The binder covers a surface of a Burkholderiaceae BON domain-containing protein formed by one helix, the neighboring strands and the loops around them. The helix presents several positively charged side chains, while the strands and loops offer nonpolar patches and exposed backbone groups.

Target sequence: MNAIKTITLASCVLAMLASIDAHAQASEGAGMAPAAPMTQSTKAQNHALNKKVRAALVKTKGLKTENIIVKAHGDAVMLEGTVPDASQIDLAMTAAKGVPGVASVDNHLTIKEPGQ

The starting design is a 75-residue minibinder with three helices: SVAAIVEDIARDYRDRGGTANAAQDELERRLEAEAARVARRRGLSRRQREMLLDNYWEEGLEMLDRRLLAIIANQ

This is the structural model for those sequences.
Amino acid sequence: MNAIKTITLASCVLAMLASIDAHAQASEGAGMAPAAPMTQSTKAQNHALNKKVRAALVKTKGLKTENIIVKAHGDAVMLEGTVPDASQIDLAMTAAKGVPGVASVDNHLTIKEPGQ
Amino acid sequence: SVAAIVEDIARDYRDRGGTANAAQDELERRLEAEAARVARRRGLSRRQREMLLDNYWEEGLEMLDRRLLAIIANQ
């Protein structure tokens, strides 16, 4: 359950590709570069930032959060899903940028008008 | 399991509606309970339980988000 599932991927493991290969050959030799697993503190950081950003969106008056999904990686945030109009995108982006710990917000929201 | 929890929540979202945020809140609640249950049965320390929850959250959120995005795209 706390198994090391990390894979030596360079690129994504050089593409997933190779992930299992590097994993199987994690020898003591210098020059072998194992996959860099996400550390426990990074997972905790992502978890905490996700919660903070979602809370900020919910508290933002006028913002329709029904179909907004927040992803946090480190101090970068991505917003995905749909909103009913372009003003909602501006509102969501502004709210997310205002959260302490957020260095950047990437907008992947699209507009889907309700009820047509 | 984490997968089973995700499937239940995604199915509820698809069938009953609600918000993506509420689905993610429910995921967290269910994963916290699961981590606590496992920690109690295995005698895990507080640190070990926290690590387990962080692992469950990382895995479960990825799965849930994919399911939610697929549902949203079909609305």

All structures and outcomes described here are computed predictions, plausible but not verified by measurement.

At the outset, the binder's second helix sets Asp25 and Glu28 against the target's Arg54. Its third helix runs from the target's helix across to the strands at Ile69 and Glu80. Each step mutates the baseline, meaning the best design so far.

The first step is D65S, in the third helix. The variant is predicted to bind far more strongly than the starting design and becomes the baseline. Asp65 lies against the target's Ile69 and Lys71, whereas serine only grazes them and the nearby Glu80. The binder's Gln24 also trades its hydrogen bond to target Arg54 for bonds to the backbone of Ile68 and Val70. Removing a charge from beside a nonpolar residue and another acid plausibly accounts for the gain.

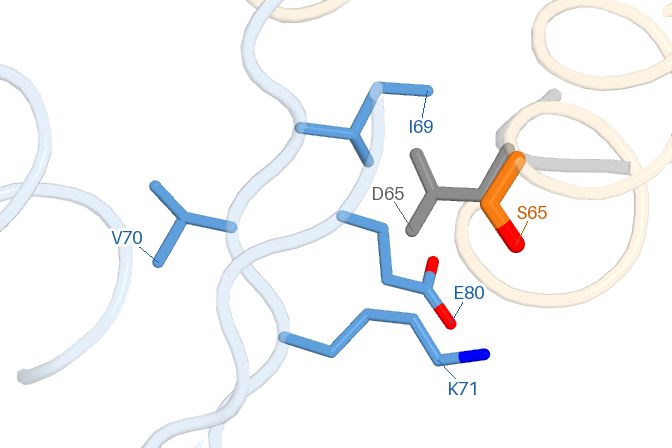
D65S beside target Ile69, Val70, Lys71 and Glu80, with the old side chain in gray, the new one in orange and target residues in blue. Dashes in these pictures mark polar contacts in a single prediction; the text follows the consensus of the predictions, so the two can differ.

The D54P variant, altered earlier in the same helix, is predicted to bind worse and is set aside. Proline still rests on the target's Lys43 and Ala44 but lacks the aspartate's hydrogen bond to His47, and the backbone of binder Met51 loses its bond to target Gln40. Proline probably also strains the helix, since it has no amide hydrogen to donate.

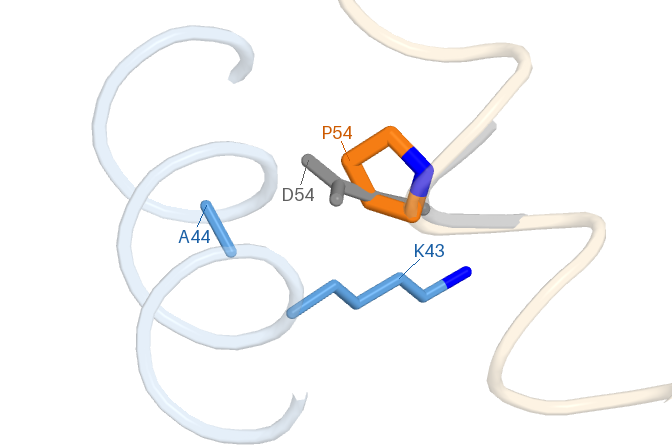
D54P next to the target's Lys43 and Ala44.

With Y13R in the first helix and A20R in the second, predicted affinity is flat, and the baseline stays. Arg13 bonds to the backbone of target Glu66, replacing the tyrosine's bond to Asn67. Arg20 gives up the alanine's backbone pairing with Glu66 and its contact with Asn67. The new bond may offset some of the losses, but the two effects cannot be separated.

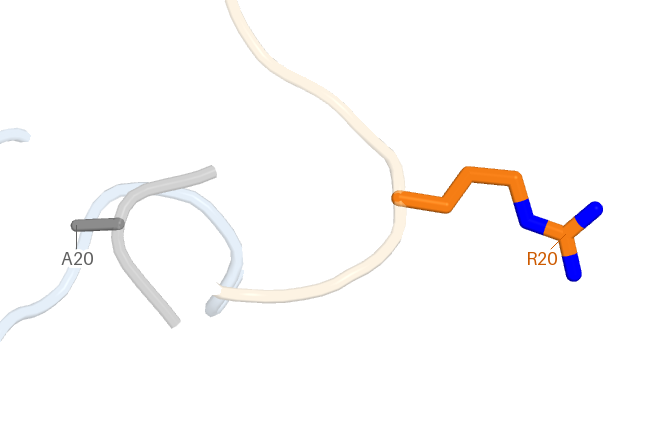
A20R, with no target residue near enough to be drawn.

The next step pairs L53F with D54Y in the third helix. Modelled binding is stronger than the baseline's, and both mutations are carried forward. Phe53 leans on the target's His47, as the leucine does. Tyr54 keeps the contacts with target Lys43 and Ala44 and packs against His47 in place of hydrogen bonding to it. The rings may cover this part of the target's helix more fully, though neither can take the credit alone.

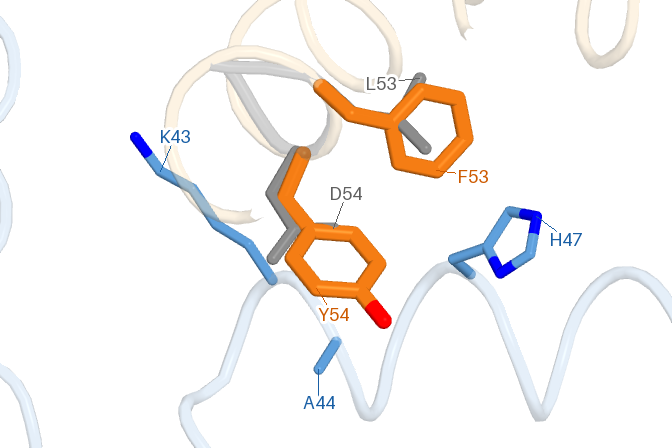
L53F and D54Y with the target's Lys43, Ala44 and His47.

The D25N variant is expected to bind about as well as the baseline and is not kept. The salt bridge from this second-helix position to the target's Arg54 becomes a hydrogen bond, suggesting that a neutral polar partner is enough here.

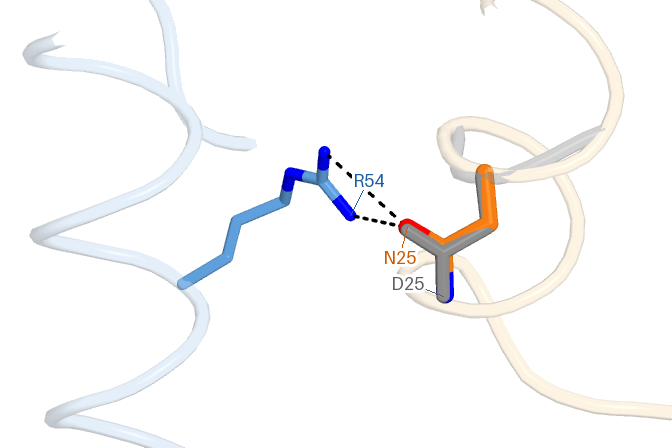
D25N beside the target's Arg54.

For E58Q, in the third helix, computed affinity stays level, so Glu58 remains. Both side chains lie against the target's Lys43 and hydrogen bond to its Asn46. The negative charge appears dispensable despite the neighboring lysine.

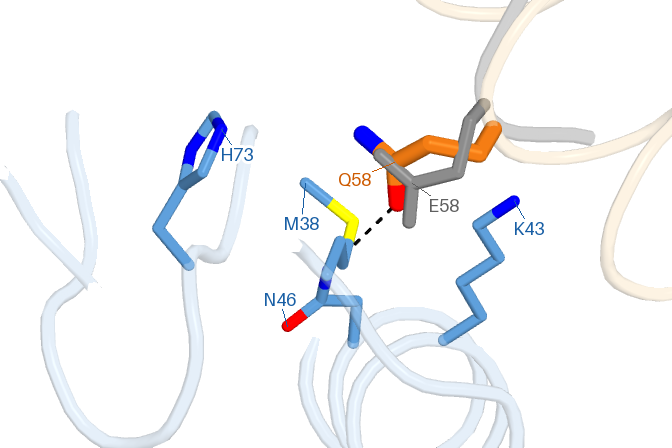
E58Q among the target's Met38, Lys43, Asn46 and His73.

T19H changes the loop between the first two helices. The variant is predicted to bind about as strongly as the baseline, which stands. Histidine rests on the target's Glu66 just as threonine does, and its ring finds no additional partner.

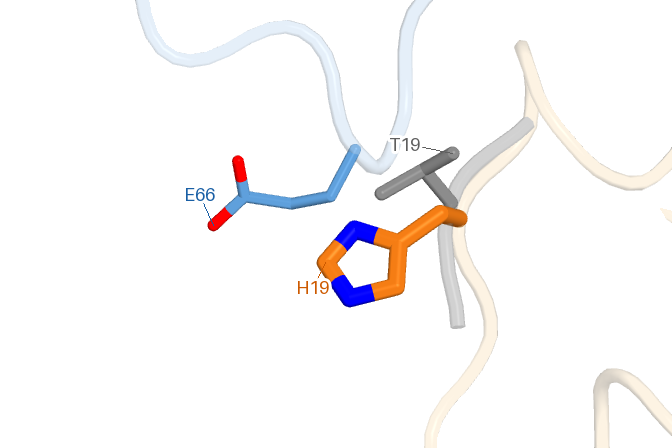
T19H next to the target's Glu66.

The A73D variant, changed near the end of the third helix, binds about equally well in the model and is not adopted. The backbone of Ala73 hydrogen bonds to the target's Lys112, while aspartate only brushes that residue. No salt bridge forms, and the lost bond seems to matter little.

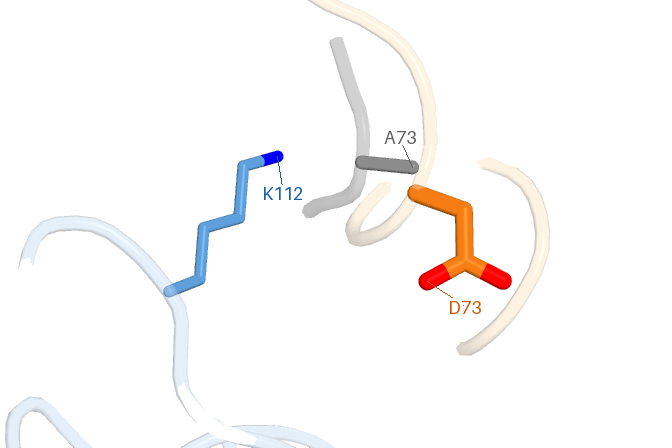
A73D near the target's Lys112.

With N74W, one position along, predicted affinity is essentially unchanged, as is the baseline. Asn74 makes only glancing contact with the target's Lys112, and tryptophan has no lasting contact at all. A large nonpolar ring presumably offers little without a surface to cover.

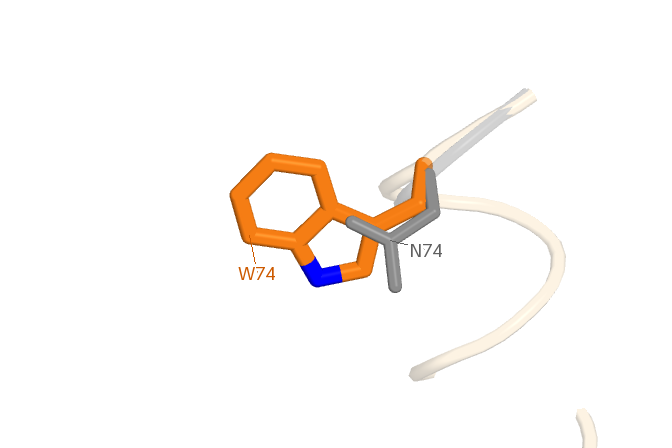
N74W, with no target residue within drawing range.

Another step combines Q48A and W57T in the third helix. The variant is predicted to bind far more weakly than the baseline and is dropped. Binder position 48 has no stable target contact in either form. Trp57 spans the target's His47 and Asn50, but threonine reaches only His47. The binder shifts on the target, losing hydrogen bonds to Asn46 and Asn50. Loss of the broad indole ring is the likelier cause, although it is not tested alone.

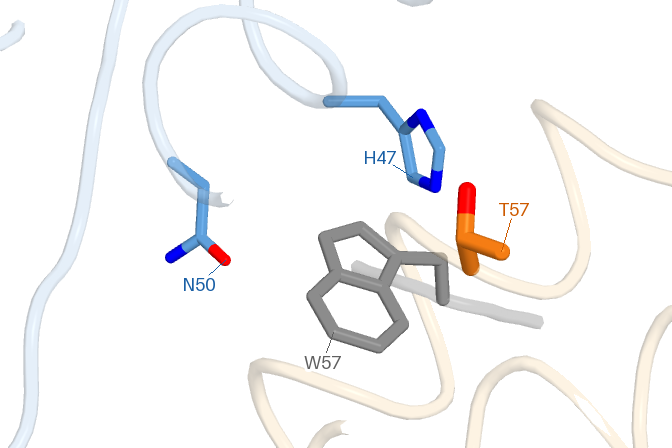
W57T with the target's His47 and Asn50.

The variant carrying R47H and F53T, also in the third helix, is expected to bind worse, so neither is kept. Neither arginine nor histidine at binder position 47 holds on to the target. Threonine at position 53 loses the phenylalanine's contact with the target's His47. This suggests that position 53 needs a nonpolar side chain with enough reach, though an indirect effect of R47H remains possible.

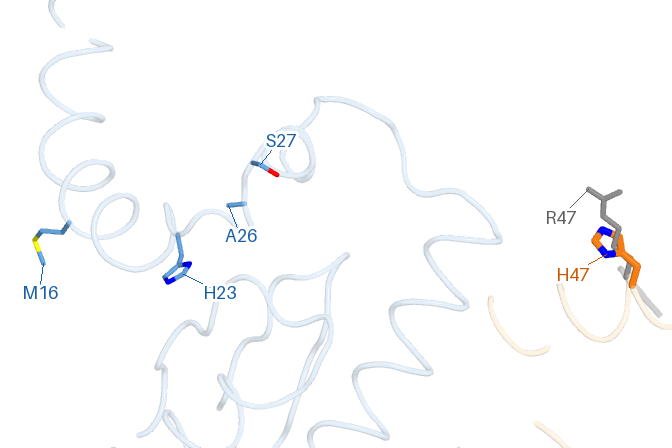
The binder's R47H with the target's Met16, His23, Ala26 and Ser27.

For E58D together with S65A, computed affinity is flat, and the baseline is retained. Asp58, though shorter, preserves the contacts with the target's Lys43 and Asn46. Ala65 cannot make the hydrogen bonds that Ser65 now forms with target Lys71 and Glu80. Their loss is tolerated, which suggests that the benefit of D65S comes mainly from a small, uncharged side chain.

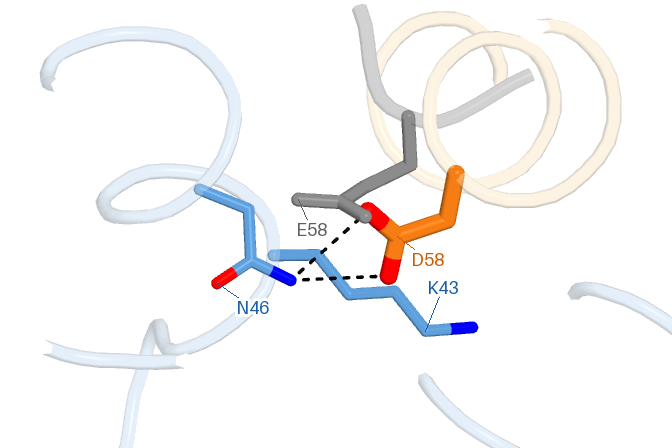
E58D beside the target's Lys43 and Asn46.

L69P falls where the third helix crosses the target's strands. Modelled binding is far weaker than the baseline's, and the mutation is discarded. The binder's Leu69 sits against target Ile69 and Glu80, whereas proline keeps no steady contact, and the binder changes position. Lost packing and a distorted helix probably both contribute.

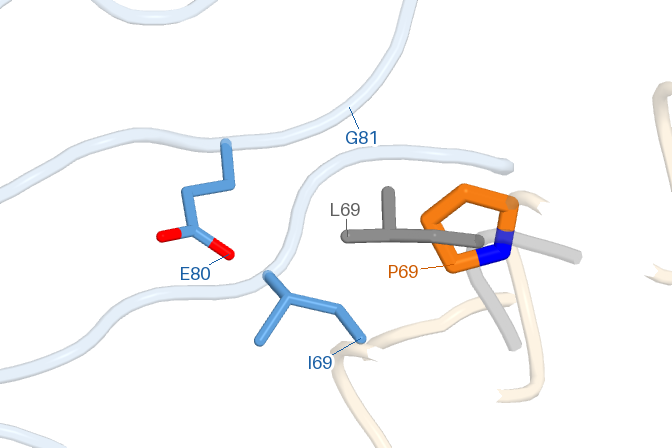
The binder's L69P with the target's Ile69, Glu80 and Gly81.

The N21L variant, altered near the start of the second helix, is predicted to bind better and becomes the baseline. Asn21 hydrogen bonds to the target's Arg54 and touches Val58. Leucine gives up those bonds and settles against target Leu57, Val58 and Thr65, a largely nonpolar patch that likely suits a hydrocarbon better than an amide. Nearby, binder Thr19 gains contact with target Thr65, and binder Gln24 regains its bond to the backbone of Ile68.

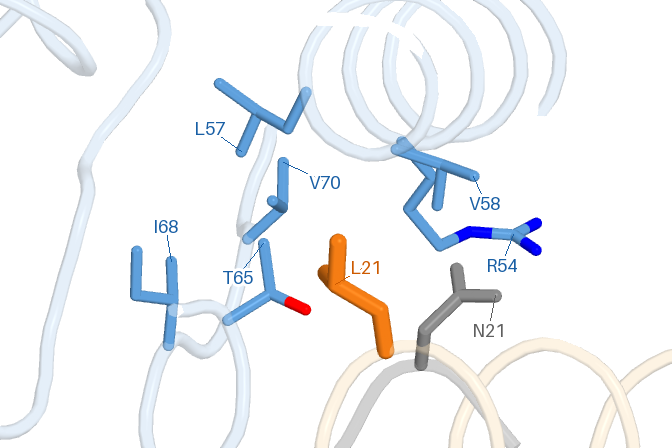
N21L among the target's Arg54, Leu57, Val58, Thr65, Ile68 and Val70.

With A20Y and E28A, both in the second helix, predicted affinity falls sharply, and the baseline holds. Tyr20 keeps the backbone pairing with target Glu66 and extends its packing from Asn67 to Ile68 and Ile69. Ala28 loses the glutamate's salt bridges to target Lys51 and Arg54, along with its hydrogen bond to His47. That lost network is the more likely explanation, although the tyrosine's bulk may also carry a cost.

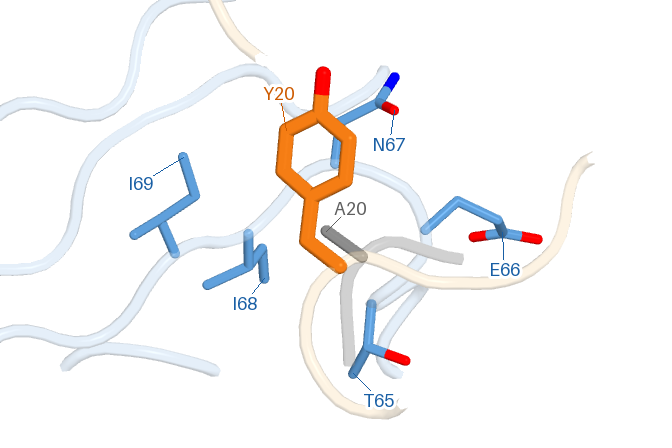
A20Y along the target's Thr65, Glu66, Asn67, Ile68 and Ile69.

The I72Q variant, changed late in the third helix, is expected to bind about as well as the baseline and is not carried forward. Ile72 packs against the target's Asn67 and Thr82. Glutamine still touches Asn67 and hydrogen bonds to the backbone of both, so polar contacts seem to compensate for the reduced packing.

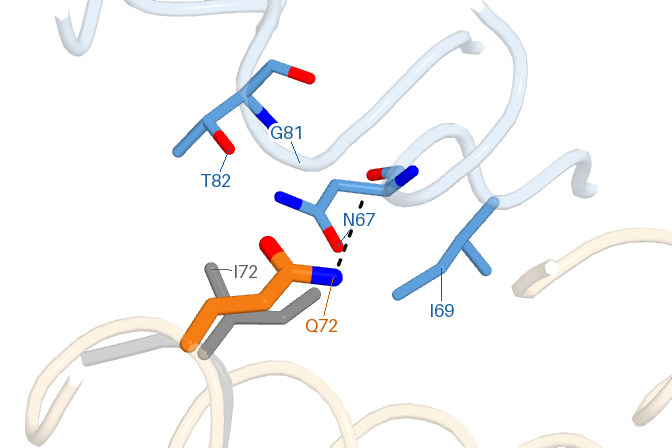
I72Q with the target's Asn67, Ile69, Gly81 and Thr82.

Q24T in the second helix is then paired with W57S in the third. The variant is predicted to bind less strongly than the baseline and is set aside. Thr24 still touches the target's Arg54 but loses the glutamine's contact with Ile69 and its bonds to the backbone of Ile68 and Val70. Ser57 scarcely reaches target His47 and loses Asn50. Either shortening could explain the decline. The contacts do not settle why it is milder than with Q48A and W57T.

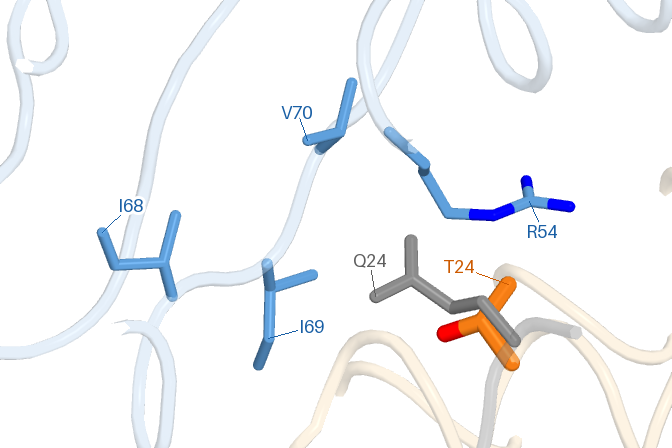
Q24T beside the target's Arg54, Ile68, Ile69 and Val70.

The best design overall carries N21L, L53F, D54Y and D65S. It is predicted to bind far better than the start, and its interface is modelled with confidence.

Final sequence: SVAAIVEDIARDYRDRGGTALAAQDELERRLEAEAARVARRRGLSRRQREMLFYNYWEEGLEMLSRRLLAIIANQ

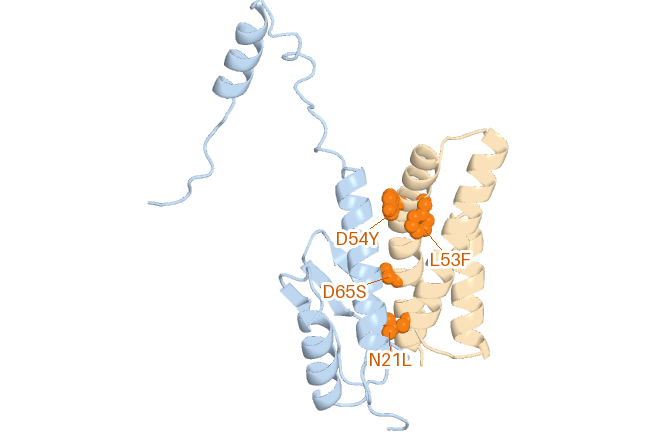
The final complex, with the target in pale blue, the binder in pale orange and the side chains that differ from the start as orange spheres.

Along the target's helix, the predictions favor large nonpolar or aromatic side chains around His47, supplied by the binder's Phe53, Tyr54 and Trp57, and an acid at binder position 28 facing Lys51 and Arg54. They also favor Gln24, which is long enough to reach the target's strand backbone. These preferences are inferred from paired mutations. Single mutations give firmer support to leucine at binder position 21, against target Leu57 and Val58, and to a small neutral residue at position 65, near target Ile69 and Glu80.

Binder positions 19, 25, 58, 72, 73 and 74 accept the replacements tried with little predicted change. The predictions argue against proline at binder positions 54 and 69, aspartate at 65, and shortening the side chains that reach the target's His47 and its positively charged neighbors.